The target is a GreA/GreB family elongation factor from Gammaproteobacteria.

Target sequence: MPTLNIIADTPADQERVFFSAWVLLENDKGEELLYRIMGADEFEMDKRYISLDSPLAQALLKKTFADQVQIRNEFQEIQYTVVDIQYGTEFIAD

Starting nanobody, the first reference, numbered sequentially along the chain: QVQLVESGGGLVQAGGSLRLSCAASGSKEGVKYEGWYRQAPGKQRELVAAIQNNRRENYADSVKGRFTLSRDNAKNTVYLQMNSLKPEDTAVYYCNVDERHNYWGQGTQVTVSS

Predicted complex (target, then binder):
């Protein structure tokens, strides 16, 4: 049985944020937030999934540890710092 | 808890060099990276450079090629070698670790004159 057209779901550069990454973030109050970047059809499967199309996921693409991103609305800007990036079905907490 | 002490700042002319030190003591359990940040008057604090597991480095675009991280494991110290300094590098420089960005020390002042 042929393997379906399996292109590596995991990018070659696993030290940067791409599709399917688990990304651990820290906001400017020191609070941790954990997300996984997934497709629009998949983000409702887990409350931690965010769509690749979302503003946060777009800002995180290609970022690596210690990089900062800002997400802005009409009244405030929230800064996040990338703490950790993992690929795989689950995020392994230390 | 980890304790960090910044040092090495000073006044230097443009084109000059400085080396900053971030000496660590205490437990580093759970720390994934250690980094240098800077804040100029009236600006937000920004990442300058960070080092993960004494190998992987992340540099801000504005300092790539001019600043270099290194680590002395025997002294538990991370250095930031700053070459080809420019007036826009003038700032208070801080070191910190992940998941502690709601606490900042006094930092070390770097002033680059024309």
């Amino acid at each position: 049985m042929p393997t379906l057209n399996i292109i590596a779901d995991t990018p070659a550069d696993q030290e940067r944020v791409f599709f399917s990454a688990w990304v651990l973030l820290e906001n400017d109050k020191g609070e941790e937030l954990l997300y996984r970047i997934m497709g629009a059809d998949e983000f409702e499967m887990d409350k931690r999934y965010i769509s690749l199309d979302s503003p946060l996921a777009q800002a995180l693409l290609k970022k690596t540890f210690a990089d900062q991103v800002q997400i802005r609305n009409e009244f405030q800007e929230i800064q996040y710092t990338v703490v950790d990036i993992q690929y795989g079905t689950e995020f392994i907490a230390d | 808890q980890v304790q960090l002490v910044e040092s090495g700042g000073g006044l230097v002319q443009a084109g000059g060099s400085l080396r900053l030190s971030c000496a660590a003591s205490g437990s580093k359990e759970g720390v994934k990276y250690e980094g240098w940040y800077r804040q100029a008057p009236g600006k937000q604090r920004e990442l300058v450079a960070a080092i993960q597991n004494n190998r992987r480095e992340n540099y801000a675009d504005s300092v790539k090629g001019r600043f270099t991280l290194s680590r002395d494991n025997a002294k538990n110290t991370v250095y930031l070698q700053m070459n080809s300094l420019k007036p826009e590098d003038t700032a208070v420089y801080y070191c910190n670790v992940d998941e502690r960005h709601n606490y900042w020390g006094q930092g070390t002042q770097v002033t680059v004159s024309s």

Every structure and binding outcome here is a computed prediction, and none has been measured in an assay.

What does R100G do in the binder's CDR3?

Result: The mutant ranks about the same, and the reference stays. R100 uses its backbone to hydrogen bond to target E26, whereas G100 only grazes target E32. Losing both that bond and the long, charged side chain costs little, which suggests neither is essential.

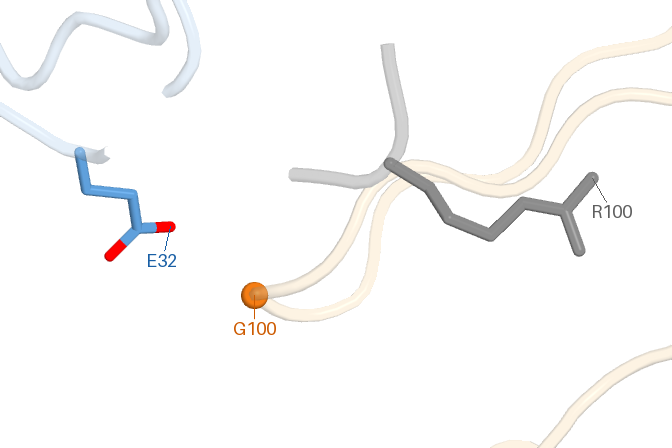
R100G near target E32, with the old binder laid onto the new pose; in close-ups, old side chains are gray, new ones orange and target residues blue. Here and below, any dashes link polar atoms that lie close in one sampled model; only those that persist from model to model count as bonds in the text.

How does the binder respond to Y33D+I51M+R56Q, spanning CDR1 and CDR2?

Result: It is far less likely to bind, by the model, and cannot be placed reliably. In the reference, Y33 rests against target F65, A66 and V83, while R56 forms a salt bridge with target E15 and I51 is peripheral. Aspartate seems ill suited to that nonpolar patch, but the edits cannot be judged separately.

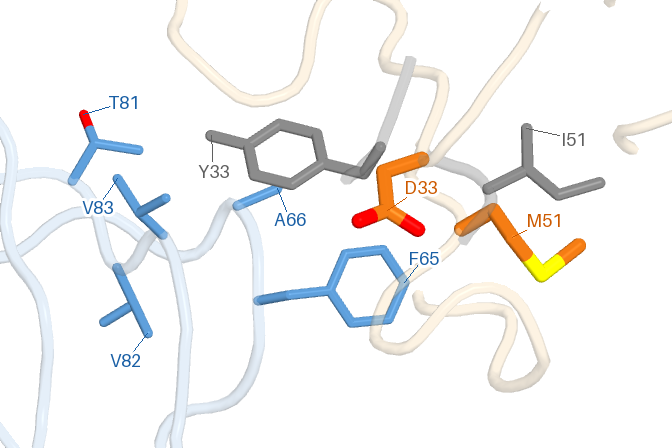
Y33D+I51M laid onto the earlier design's pose, beside target F65, A66 and V83.

What follows from Q52V+R56W, both in CDR2?

Result: The mutant ranks far worse, with no dependable pose. Both original side chains lie against target F65, and R56 also pairs with target E15. The replacements are more hydrophobic, so greasiness alone appears insufficient around this phenylalanine.

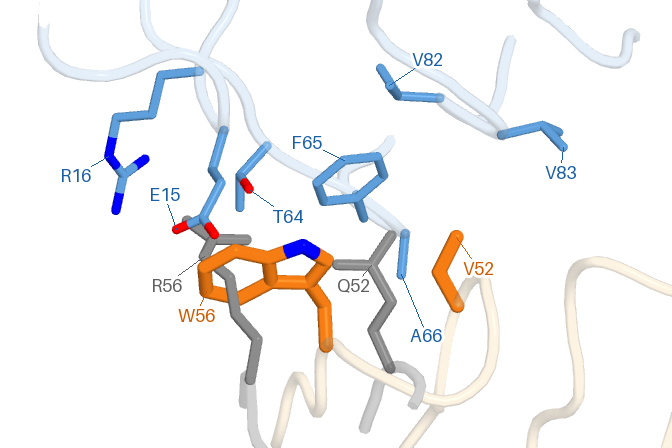
Q52V+R56W with target E15, F65 and their neighbors.

How does Y33R+N58I fare, with edits in CDR1 and CDR2?

Result: The modelled interaction gets much weaker, and the pose becomes uncertain. The binder's N58 hydrogen bonds to target D67 and the backbone of target F65, which an isoleucine side chain cannot do. Arginine also brings charge to the nonpolar patch that Y33 covers. Either could be responsible.

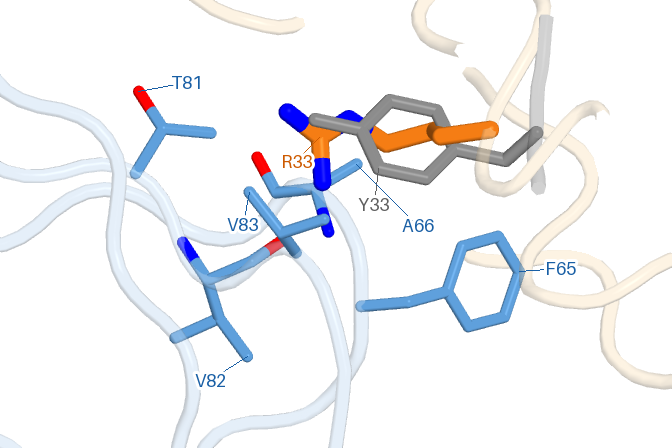
Y33R laid onto the earlier design's pose, near target F65, A66 and V83.

What about R56Y+E57D+N58I, along consecutive CDR2 positions?

Result: This mutant ranks far worse and has no reliable placement. The binder's E57 hardly reaches the target, so losing the R56 salt bridge or the N58 hydrogen bonds is a more plausible cause, though neither is tested alone.

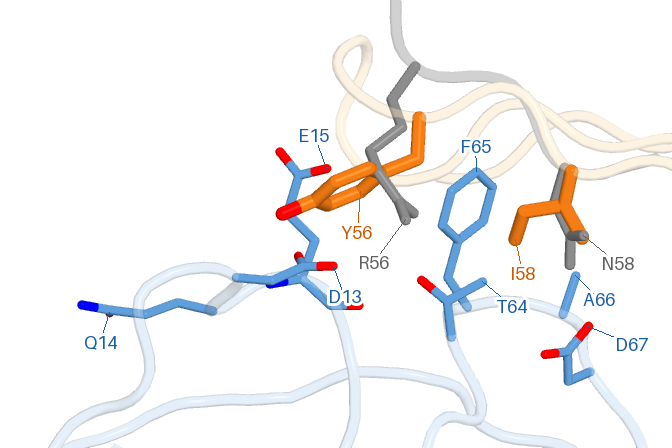
R56Y+N58I laid onto the earlier design's pose, near target E15, F65 and D67.

What does Q52L do by itself in CDR2?

Result: The binder is less likely to bind, by the model, and its pose is uncertain. Q52 lies against target F65, which might seem a good partner for leucine. The position may instead prefer an unbranched side chain with a polar tip.

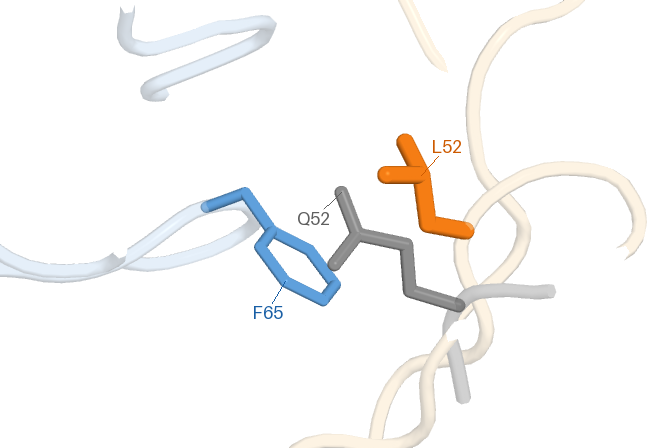
Q52L beside target F65.

How does Y33W+I51V, in CDR1 and CDR2, compare with the reference?

Result: It ranks better and becomes the reference. W33 keeps tyrosine's contacts with target F65, A66 and V83, extends to target T81, and hydrogen bonds to the target backbone at V83. The indole offers a broader face and an NH donor. Since V51 remains peripheral, tryptophan is the likelier contributor, although the edits are not separated. Binder framework residue Y37 also gains a hydrogen bond to the backbone of target A66.

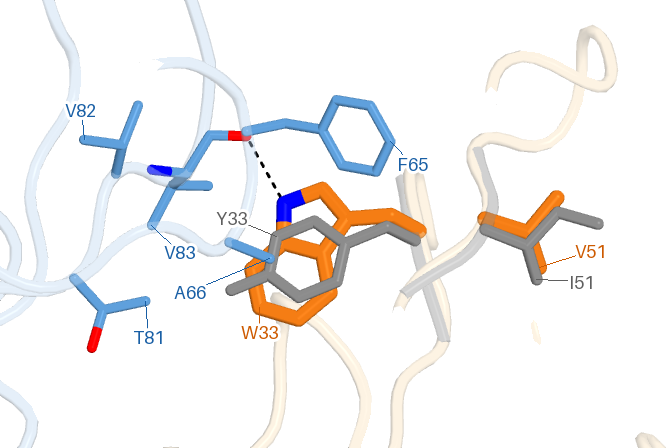
Y33W+I51V with target F65, A66, T81 and V83.

What happens with Q52R+D98Y, in CDR2 and CDR3?

Result: The ranking is essentially unchanged, and the edits are not kept. R52 lies on target F65 as glutamine does. Y98 presses against target E26 and V83 and hydrogen bonds to target E26 and E32, where aspartate makes little contact. However, the binder's W33 loses its hydrogen bond, perhaps offsetting these gains.

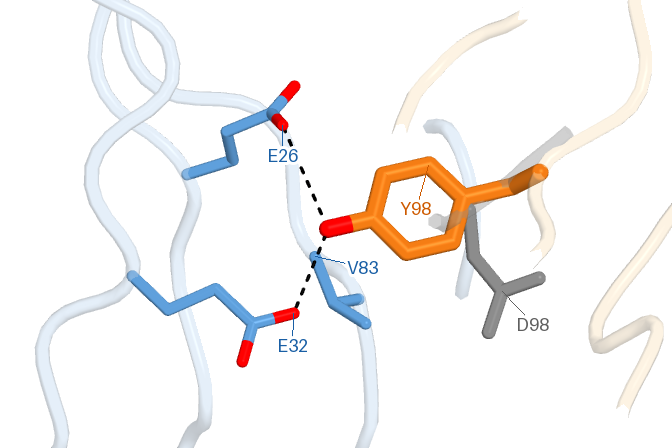
D98Y with target E26, E32 and V83.

What if another CDR3 edit joins these, giving Q52R+D98Y+N102L?

Result: The modelled interaction gets stronger, and all three edits enter the reference. N102 touches target K29 and G30, whereas L102 settles against target E26 and V83. R52 now forms a salt bridge with target E15, and Y98 contacts target V83 and hydrogen bonds to target D84. Only N102L distinguishes this mutant from the previous one, so leucine makes the difference in this background, probably by covering the nonpolar surface around V83.

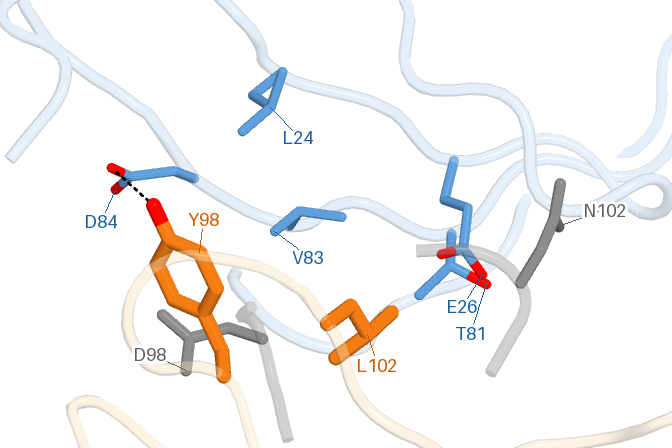
D98Y+N102L near target E26, V83 and D84, with the old binder laid onto the new pose.

How do the conservative CDR1 and CDR2 edits W33Y+R56K fare?

Result: The mutant ranks far worse. Y33 still meets target F65 and A66 but lacks tryptophan's hydrogen bond to the target backbone at V83. R56, which in this reference pairs with target D13 and rests on target F65, becomes a lysine that only skims the surface. Keeping an aromatic ring and a positive charge is not enough here.

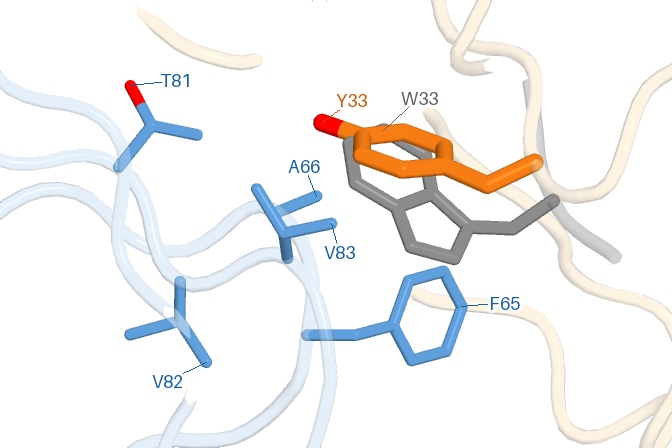
W33Y beside target F65, A66 and V83.

What is the effect of W33F+N58D+R100Y, one edit in each CDR?

Result: Binding is far less likely, by the model. F33 covers target F65, A66 and V83 but has no hydrogen bond donor in its ring. D58 loses asparagine's bonds to target F65 and D67, plausibly because it cannot donate either and is repelled by D67. Y100 touches target D94 as arginine does, so suspicion falls on the other edits.

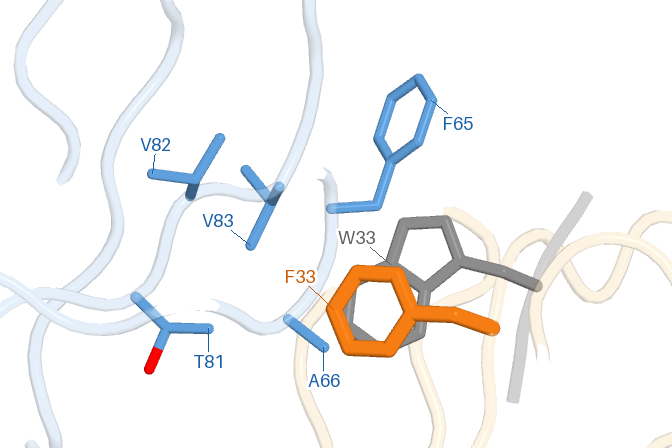
W33F with target F65, A66 and V83.

What does R56T do alone in CDR2?

Result: The mutant ranks better and becomes the reference. Arginine forms a salt bridge with target D13 but also sits near the like charge of target R16. Threonine gives up both while staying against target F65, and the binder's W33 regains contact with target T81 and V83. A small, neutral residue may let the binder seat more closely, and this salt bridge proves dispensable in the model.

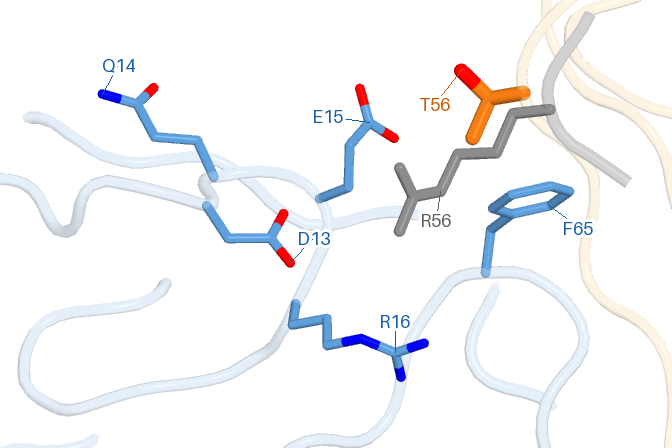
R56T with target D13, R16 and F65.

How does R100G in CDR3 behave in this background?

Result: The modelled interaction is about as strong as before, and the edit is not kept. Arginine and glycine both merely brush target E26 and E32, again suggesting that this side chain contributes little.

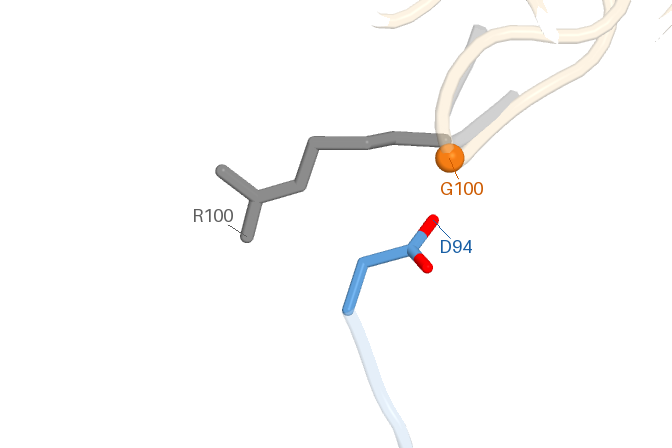
R100G shown with target D94.

What comes of A50S+E57K+L102A, across CDR2 and CDR3?

Result: The mutant ranks far worse and cannot be positioned with confidence. In the reference, L102 lies across target E26, T81 and V83, a span too wide for alanine. Serine also adds polarity where A50 meets target F65, and E57K reverses a peripheral charge. Lost leucine packing is a reasonable but unisolated explanation.

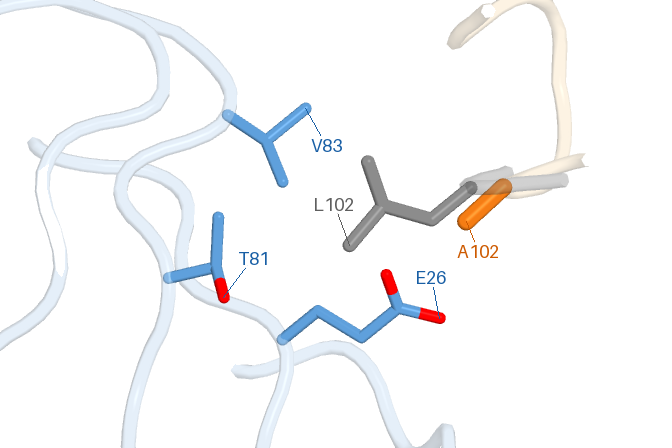
L102A near target E26, T81 and V83.

How does the binder take W33Q+T56V+H101Y, spread over all three CDRs?

Result: The modelled interaction gets much weaker. Q33 retains only target F65, losing the rest of tryptophan's patch and its hydrogen bond. V56 touches target F65 as threonine does, and Y101 makes no lasting contact where histidine was already marginal. The contacts point mainly to position 33.

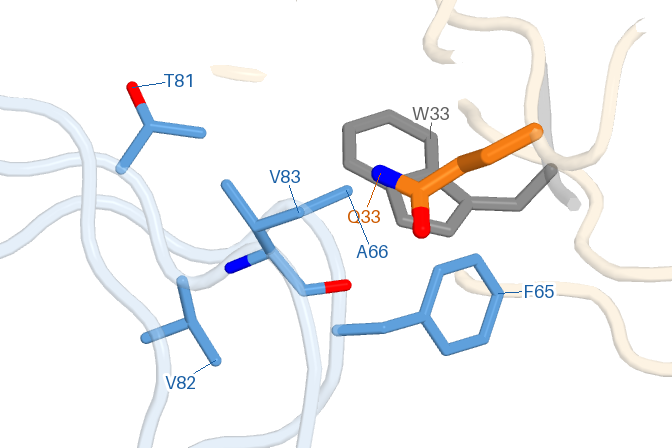
W33Q beside target F65, A66, T81 and V83.

What does Y98M+H101T do within CDR3?

Result: It ranks far worse. M98 keeps tyrosine's contact with target V83, and T101 gains a hydrogen bond to target E26. Elsewhere, the binder's L102 slips off target V83 and its R45 loses a backbone bond to target Q79. The contacts do not readily explain so large a drop.

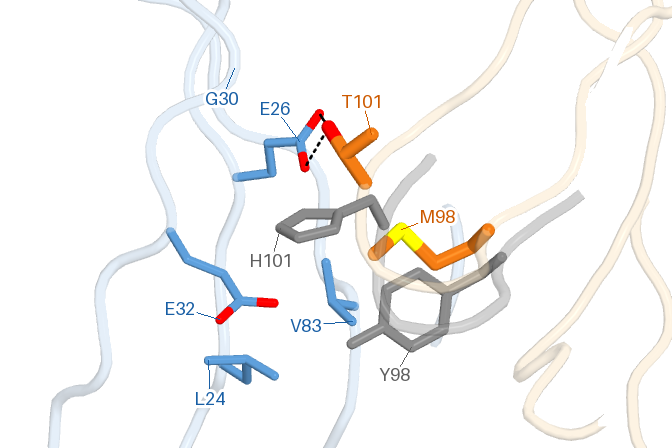
Y98M+H101T with target E26, E32 and V83.

Where does K32F+E57P, in CDR1 and CDR2, leave the binder?

Result: It is far less likely to bind, by the model. F32 leans on target D84 but cannot replace lysine's salt bridge with target D94. Position 57 has little direct contact, yet proline may distort CDR2, since the binder's R52 loses its salt bridge and T56 leaves target F65. Either edit could matter.

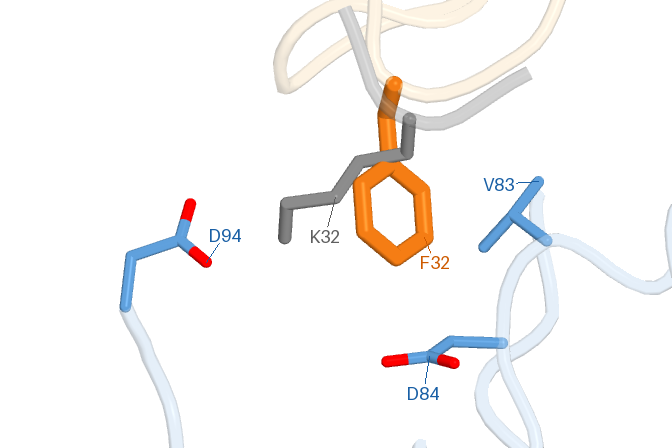
K32F near target V83, D84 and D94.

What is the outcome of Y98G+R100D in CDR3?

Result: The mutant ranks worse and is not kept. Glycine removes the ring that rests on target V83, and D100 puts a negative charge near target E32. Lost packing and repulsion may both contribute.

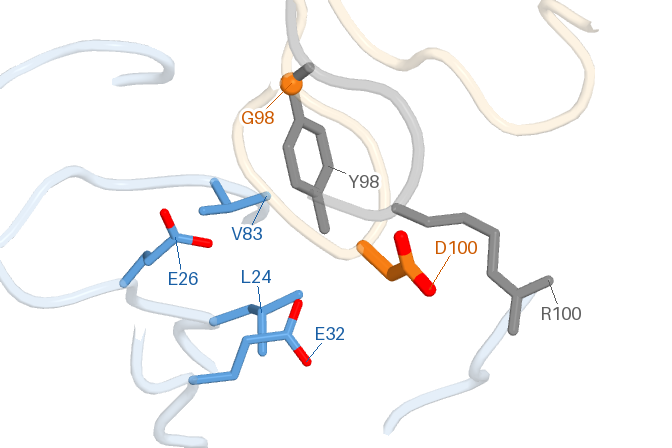
Y98G+R100D near target E26, E32 and V83.

The best design overall carries Y33W+I51V+Q52R+R56T+D98Y+N102L. It ranks far better than the starting nanobody and has a confidently predicted interface.

Final sequence: QVQLVESGGGLVQAGGSLRLSCAASGSKEGVKWEGWYRQAPGKQRELVAAVRNNRTENYADSVKGRFTLSRDNAKNTVYLQMNSLKPEDTAVYYCNVYERHLYWGQGTQVTVSS

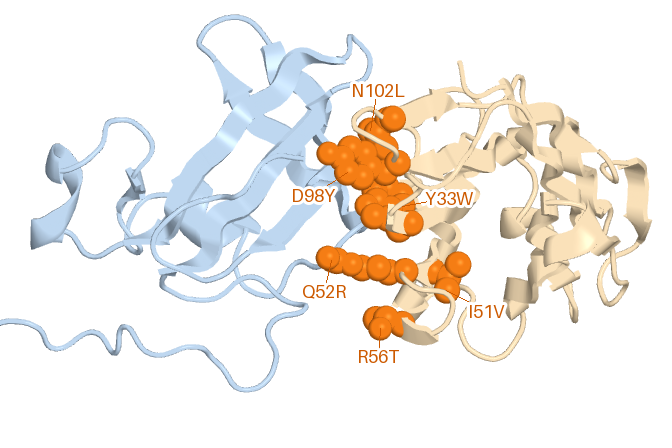
The final complex, with the target pale blue, the binder pale orange and the side chains that differ from the start as orange spheres.

The predictions favor a binder that covers target F65, A66, T81 and V83 while supplying well-placed hydrogen bonds. Tryptophan at binder position 33 does both, with leucine at 102 and tyrosine at 98 extending the coverage around V83. Near target F65, the favored binder residues are a small alanine at 50, a neutral threonine at 56, and an asparagine at 58 that bonds to the target backbone and D67. Binder K32 and R52 supply positive partners for target D94 and E15, while framework Y37 and L47 rest on target A66. Binder position 100 tolerates glycine.

The predictions argue against leucine at binder position 52. Less certainly, because these edits come in combinations, they also discourage replacing the binder's W33, N58, Y98 or K32, shrinking L102, putting proline at 57, or bringing negative charge close to target D67 or E32.